# Mutating a minibinder against an N-acetyltransferase

The target was an N-acetyltransferase from Candidatus Ornithospirochaeta, possibly a single domain of the protein. Its site spanned helices, strands and loops, mixing aromatic and aliphatic side chains with charged ones.

Target sequence: MIIRDATEKDAAAIASIFRYYVEETAISFEYEAPTDEAMRRKIIESANHLPYLVAEENNRILGYVYAHPFSQREAYRISAEVTIYLDKDCTGKGIGKALYEELERRLSGTEVRNLYAIVMYPGYGSIEFHEKMGYKTVGKLTDCGMKFGKLWSVVYMEKKL

Starting 92-residue minibinder: GKYEKAKELAAIFDEMVEAGYSSGQIYYYFSDYTLKDVEEAIKEVKAILKEDPDNEEAQEVLDFLRELKMAKLQFVTFGLDPEKDGLLQPSN

This is the structural model for those sequences.
């Protein structure tokens, strides 16, 4: 398994991973998954700013992680939101940890000092995973999203670099 | 069928949530009811709701199955083991 920068050639695989979470779960609040082309543009744009990484094994993308500015306002340039998704069929042997560790290594050369993850509440394992990665819950937004005719909550989790 | 078993499990899940059980405790308890079982049950419940959209019991079962599906996905893909990772403590 290797962790590397995503390229536009990864767009279809990344979109396919994300599409499952969009269509089959409330883990993403998106209603419609991006097209392969929309994903390709997102990867190209991100490559010029903050890391966008994939985990690859045997020419298969197992998951991805990326960071983006917490806000477009310049005062927030030291804070990034992070997003991670793993292939639904992945067996989970440290892939999420490897992705987050490499992301943090890449960010150590930037001015980013604060990481924020927005995690479904209850996290169904994701809160626990982020806690293992050194994040802690700093706020809860109760019933802040609607999907599948039901209200869902999130927590903001924070890691200081 | 998968629906009848899912109804039984939904009641247990509701009791565990009411009692303050953590996601790890819930995942551990339901480990024998696999992701495949959950997906098959969702198909059965959706078929029931297609013919009877106002069936509140079936909707509650679907809500439970979606929550259990999310737990199974996240625990498995992140490689979490409730016992090894210390996740069998109750929520407070």
């Amino acid at each position: 398994m290797i962790i590397r920068d995503a390229t536009e050639k990864d767009a279809a695989a990344i979109a396919s991973i994300f599409r499952y979470y969009v269509e089959e779960t409330a883990i993403s609040f998106e209603y419609e998954a991006p097209t392969d082309e929309a994903m390709r543009r997102k990867i190209i744009e991100s490559a010029n700013h903050l890391p966008y990484l994939v985990a690859e094994e045997n020419n298969r993308i197992l998951g991805y992680v990326y960071a983006h500015p917490f806000s477009q306002r310049e005062a927030y340039r030291i804070s990034a939101e992070v997003t991670i998704y793993l292939d639904k069929d992945c067996t989970g042997k440290g892939i999420g940890k490897a992705l987050y560790e490499e992301l943090e290594r890449r960010l150590s050369g930037t001015e980013v000092r604060n990481l924020y993850a927005i995690v479904m509440y209850p996290g169904y394992g994701s809160i626990e995973f982020h806690e293992k990665m050194g994040y802690k819950t700093v706020g809860k937004l109760t019933d802040c999203g609607m999907k599948f005719g039901k209200l869902w909550s999130v927590v903001y989790m924070e890691k200081k670099l | 069928g998968k629906y009848e078993k899912a109804k039984e499990l939904a009641a247990i899940f509701d009791e565990m949530v009411e009692a303050g059980y953590s996601s790890g405790q819930i995942y551990y308890y339901f480990s024998d009811y696999t992701l495949k079982d959950v997906e098959e049950a969702i198909k059965e419940v959706k078929a029931i709701l297609k013919e009877d959209p106002d069936n509140e019991e079936a909707q509650e079962v679907l809500d439970f199955l979606r929550e259990l599906k999310m737990a199974k996905l996240q625990f498995v893909t992140f490689g979490l083991d409730p016992e090894k990772d210390g996740l069998l403590q109750p929520s407070n």

The binder lay against this site mainly through its fourth helix and the following loop. All structures and effects were computed rather than measured, with outcomes drawn from comparisons of predicted interfaces. Each trial modified the incumbent, the best design up to that point.

## 1. Binder position 79

Leucine in place of Gly79 was strongly disfavored by the calculation. This loop glycine had formed a backbone-to-backbone hydrogen bond with the target's Gly92, and the mutant could not be placed reliably. The loop may have needed a conformation that glycine adopts easily and leucine does not.

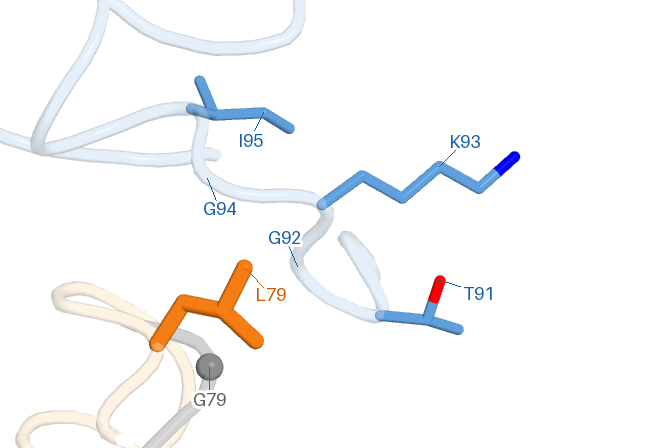
Leucine in place of Gly79 near target Thr91, Gly92 and Lys93, with the old side chain gray, the new one orange and target residues blue. In every panel, a dashed line is a polar contact in that particular model; a bond that most other predictions lack is treated as absent in the text.

## 2. Binder position 24

The calculation heavily disfavored asparagine in place of Gly24, in helix 2. Glycine had only grazed the target's Glu128, and the mutant had no dependable pose. So faint a contact did not explain the result, though crowding was possible.

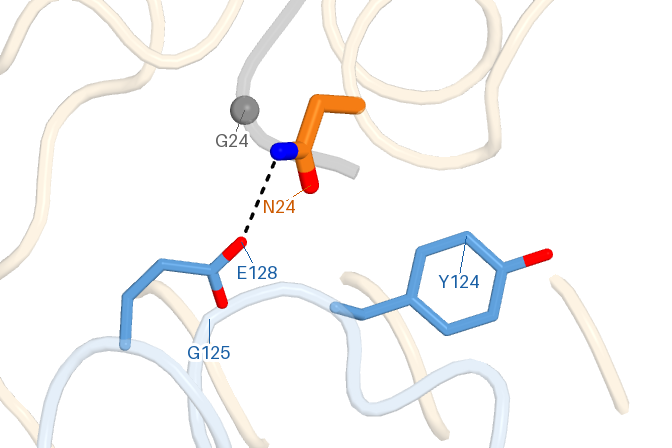
Asparagine in place of Gly24, with target Tyr124, Gly125 and Glu128.

## 3. Binder position 74

Asparagine in place of Gln74, in helix 4, was favored and entered the incumbent. Glutamine had rested against the target's Ile27. Asparagine instead hydrogen-bonded to the backbone of target Gly123 and Tyr124 and lay against Gly125. The shorter side chain apparently held its amide at a suitable distance from this loop's peptide groups.

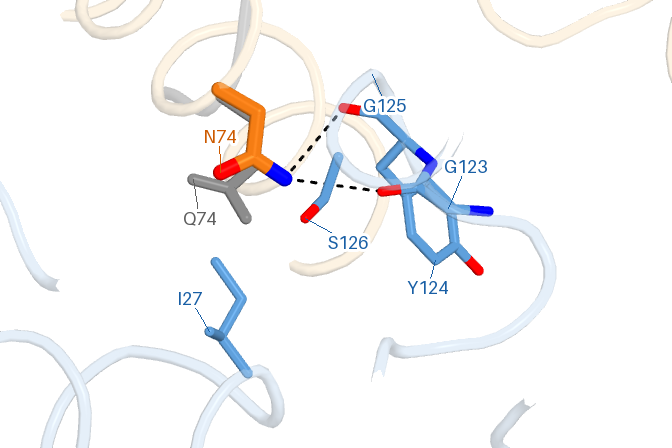
Asparagine in place of Gln74, with target Ile27, Gly123, Tyr124 and Gly125.

## 4. Binder position 70

Leucine in place of Met70 was strongly disfavored. From helix 4, methionine had nestled among the target's Ala26, Ile27, Tyr124 and Trp152; with leucine, the binder's placement became uncertain. Both are hydrophobic, so the pocket probably required methionine's longer, unbranched shape.

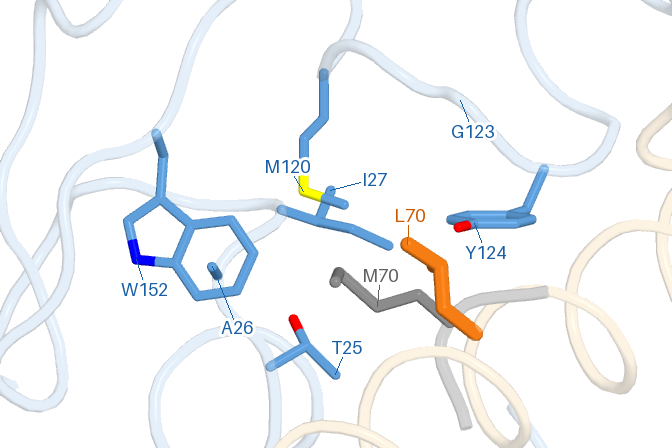
Leucine in place of Met70, with target Ala26, Ile27, Tyr124 and Trp152.

## 5. Binder position 78

With methionine in place of Phe78, also in helix 4, the design was sharply disfavored. Methionine kept the ring's contacts with target Ser126 and Phe129 but lost those with Ile84 and Leu86. A slender chain seemingly could not fill the space that a broad ring had occupied.

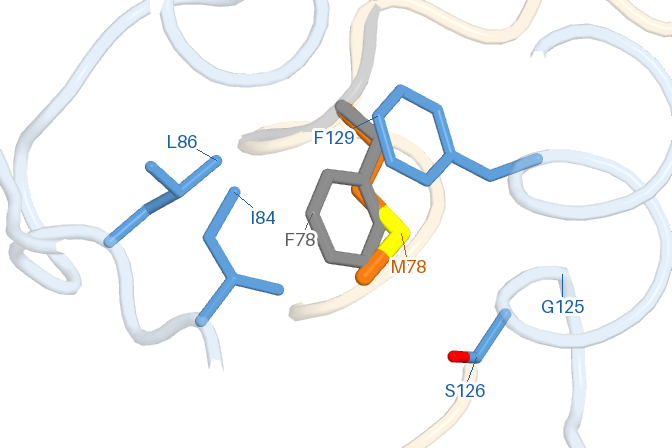
Methionine in place of Phe78, with target Ile84, Leu86, Ser126 and Phe129.

## 6. Binder position 77

The calculation strongly disfavored isoleucine in place of Thr77. This helix 4 threonine had fitted against the target's Leu86, Lys88 and Cys90, and no trustworthy arrangement emerged for the mutant. Added bulk or the missing hydroxyl might have been responsible.

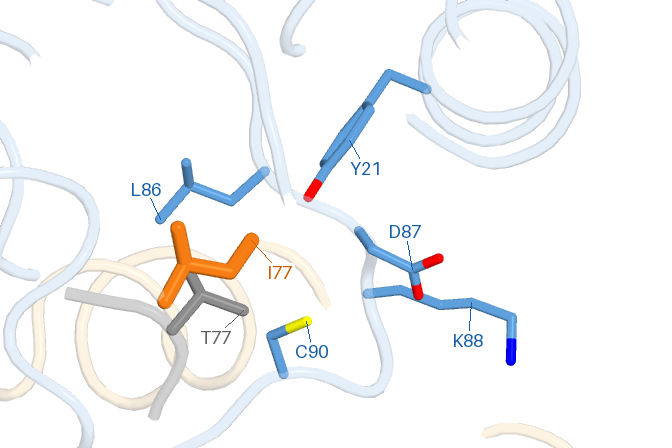
Isoleucine in place of Thr77, with target Leu86, Lys88 and Cys90.

## 7. Binder positions 71 and 77

Glutamine in place of Ala71, together with isoleucine in place of Thr77, was also heavily disfavored. In helix 4, glutamine touched target Tyr124 as alanine had. Isoleucine retained target Leu86 and Lys88 but lost Cys90, while binder Asn74 gained contact with Ser126. Since isoleucine had already fared poorly alone, glutamine's own effect remained unclear.

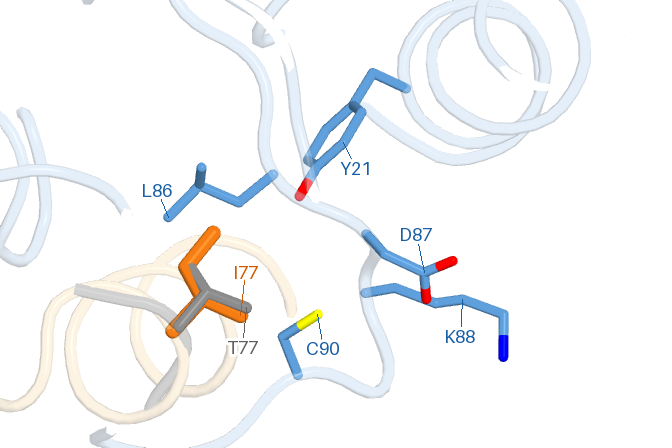
Isoleucine in place of Thr77 in the double mutant, with target Leu86, Lys88 and Cys90.

## 8. Binder position 23

Glutamine in place of Ser23, in helix 2, was disfavored by a wide margin. It preserved serine's hydrogen bond to the backbone of target Tyr124 but leaned on Pro122 rather than Tyr124. Binder Tyr27, Thr77 and Phe78 found new contacts. However, binder Glu67 lost its hydrogen bond to Tyr124, Phe75 lost contact with that tyrosine, and Asn74 left Gly125. The longer side chain may have shifted the whole binder.

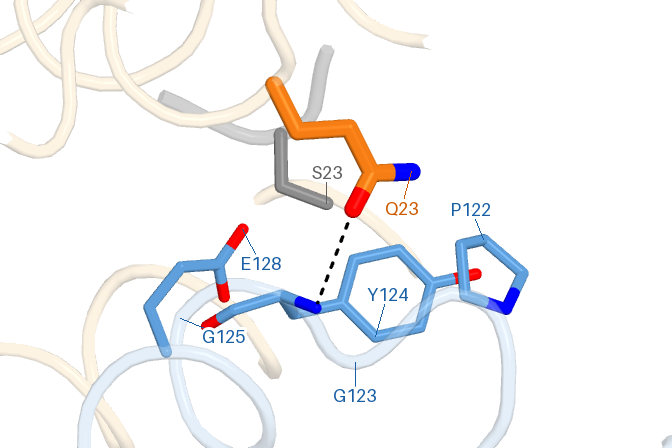
Glutamine in place of Ser23, with target Pro122, Tyr124 and Gly125.

## 9. Binder position 87

The calculation strongly disfavored arginine in place of Leu87, in the loop after helix 4. Leucine's packing against target Glu128 gave way to a salt bridge with Glu131. Ion pairs exposed to water often contribute little, and this one perhaps could not replace the lost packing.

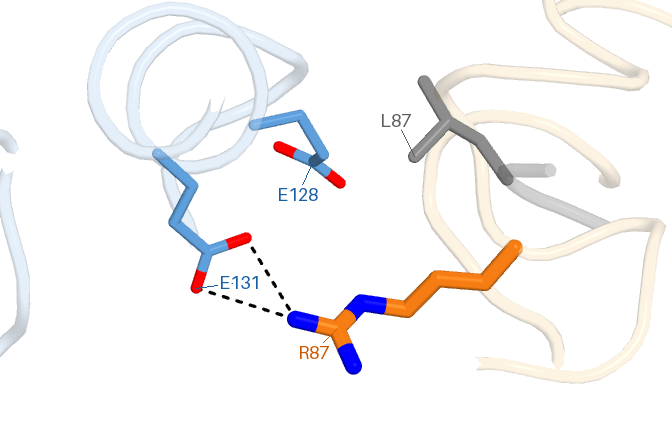
Arginine in place of Leu87, with target Glu128 and Glu131.

## 10. Binder position 63

Glutamate in place of Asp63, in helix 4, was heavily disfavored despite conserving the charge. Aspartate had only brushed the target's Lys150 in the incumbent, yet the mutant's binding mode was unresolved. The contacts offered no explanation.

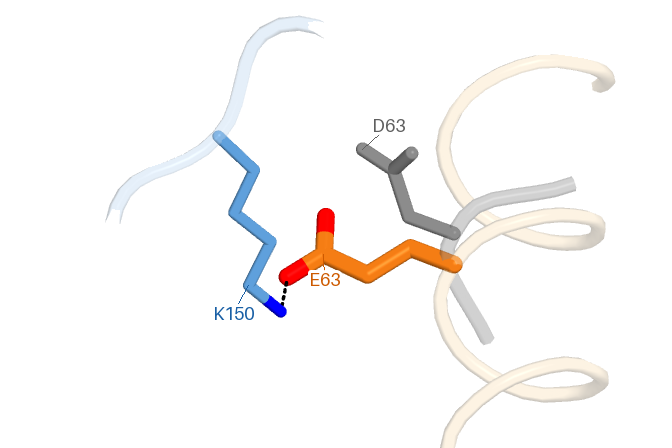
Glutamate in place of Asp63, with target Lys150.

## 11. Binder position 71

The calculation favored isoleucine in place of Ala71, and the mutation was carried forward. Both residues packed against target Tyr124, but the larger hydrocarbon plausibly covered more of its ring. Binder Asn74 also came to rest on this tyrosine, while binder Phe75 lost touch with it.

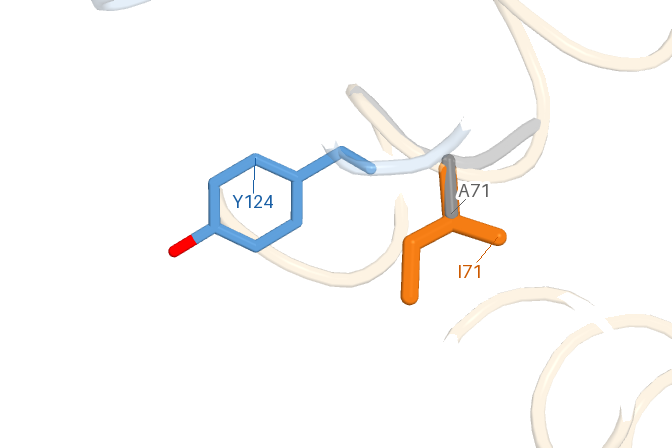
Isoleucine in place of Ala71, with target Tyr124.

## 12. Binder positions 23 and 63

Tryptophan in place of Ser23 and tyrosine in place of Asp63 were, as a pair, strongly disfavored. Tryptophan extended serine's contact with target Tyr124 to Gly125. Tyrosine found no stable partner where aspartate had met target Lys150, and binder Glu67 parted from Trp152. The cost could not be assigned to either mutation alone.

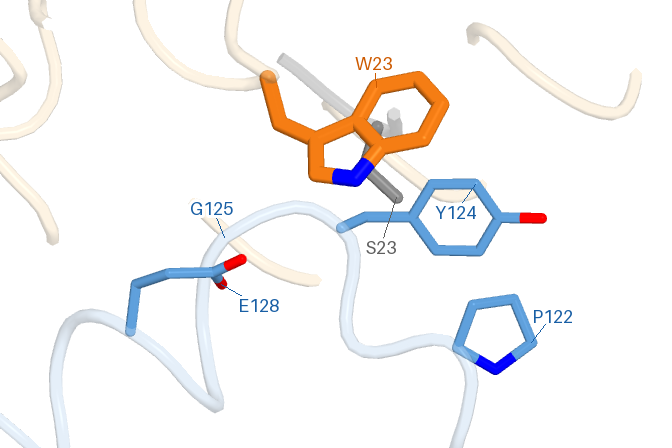
Tryptophan in place of Ser23, with target Pro122, Tyr124 and Gly125.

## 13. Binder position 85

Serine in place of Asp85 was disfavored, though less severely. The loop aspartate had lain against target Lys132 and formed a salt bridge with it, whereas the short, neutral serine scarcely reached it. Binder Leu80 picked up contact with that lysine, and binder Thr77 lost Cys90. The missing charge pair was the likeliest cause.

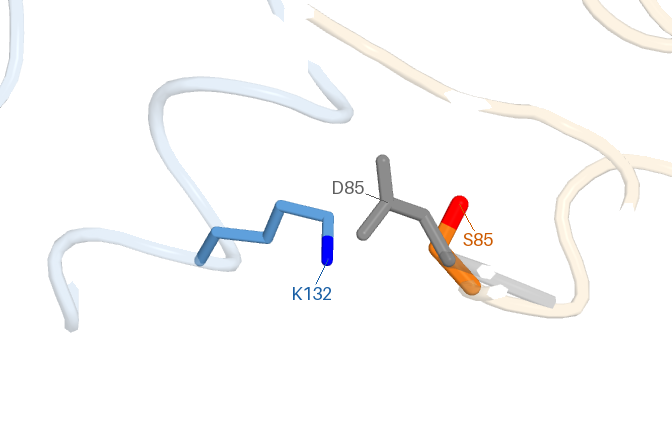
Serine in place of Asp85, with target Lys132.

## 14. Binder position 80

Valine in place of Leu80, in the same loop, was sharply disfavored. It retained leucine's contact with target Phe129 but not with Gly125, suggesting that it was too short to span both. Elsewhere, binder Phe75 regained target Tyr124 and binder Thr77 lost Cys90.

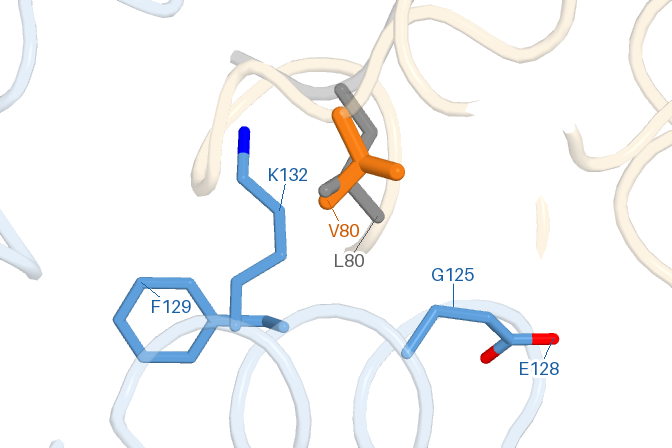
Valine in place of Leu80, with target Gly125 and Phe129.

## 15. Binder positions 67 and 87

The calculation heavily disfavored glycine in place of Glu67 combined with methionine in place of Leu87. The glutamate, in helix 4, had packed against target Tyr124 and Trp152, hydrogen-bonded to the tyrosine and paired with Lys150; leucine had touched target Glu128. The double mutant could not be positioned with confidence. Glycine removes the side chain and tends to destabilize helices, but its effect was not isolated.

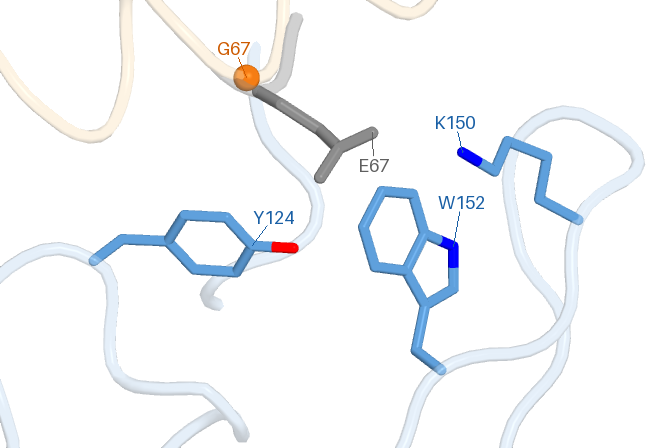
Glycine in place of Glu67, laid onto the earlier design's pose, with target Tyr124, Lys150 and Trp152.

## 16. Binder positions 69 and 76

Leucine in place of Lys69 with glutamate in place of Val76, both in helix 4, was favored by the calculation and retained. Leucine packed against target Glu24, lysine's former salt-bridge partner. Position 76 lost its backbone hydrogen bond with target Gly92 and only skimmed Cys90, Thr91 and Gly92.

New salt bridges joined binder Lys46 to target Glu24 and binder Glu39 to target Lys88, while binder Glu67 lost Trp152 and binder Thr77 lost Cys90. The rearranged charge pairs may have outweighed the losses, but neither mutation could be credited separately.

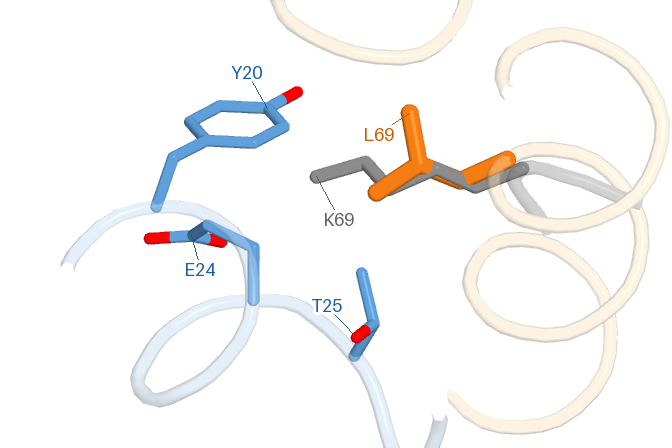
Leucine in place of Lys69, with target Tyr20, Glu24 and Thr25.

## The resulting design

The best design carried Leu69, Ile71, Asn74 and Glu76. The calculation strongly favored it over the start, and its interface was predicted with confidence.

Final sequence: GKYEKAKELAAIFDEMVEAGYSSGQIYYYFSDYTLKDVEEAIKEVKAILKEDPDNEEAQEVLDFLRELLMIKLNFETFGLDPEKDGLLQPSN

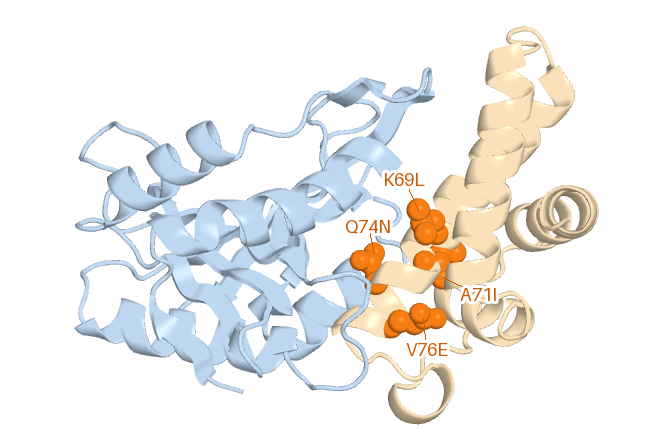
The final complex, with the target pale blue, the binder pale orange and side chains that differ from the start as orange spheres.

## What the target asked of a binder

The predictions favored closely fitted hydrophobic side chains: binder Met70 between target Ile27, Tyr124 and Trp152; Ile71 on target Tyr124; the Phe78 ring against target Ile84, Leu86 and Phe129; and Leu80 across target Gly125 and Phe129.

Among polar groups, they favored a short amide at binder position 74 for the backbone of target Gly123 and Tyr124, and an acid at 85 for target Lys132. Binder Leu69 and Glu76 were supported only as a pair, and the case for keeping Glu67 also rested on a double mutant.

The predictions argued against enlarging binder Ser23, Gly24, Asp63, Thr77 or Gly79, against trading Leu87 for arginine, and against assuming that chemically similar residues would fit the same pocket.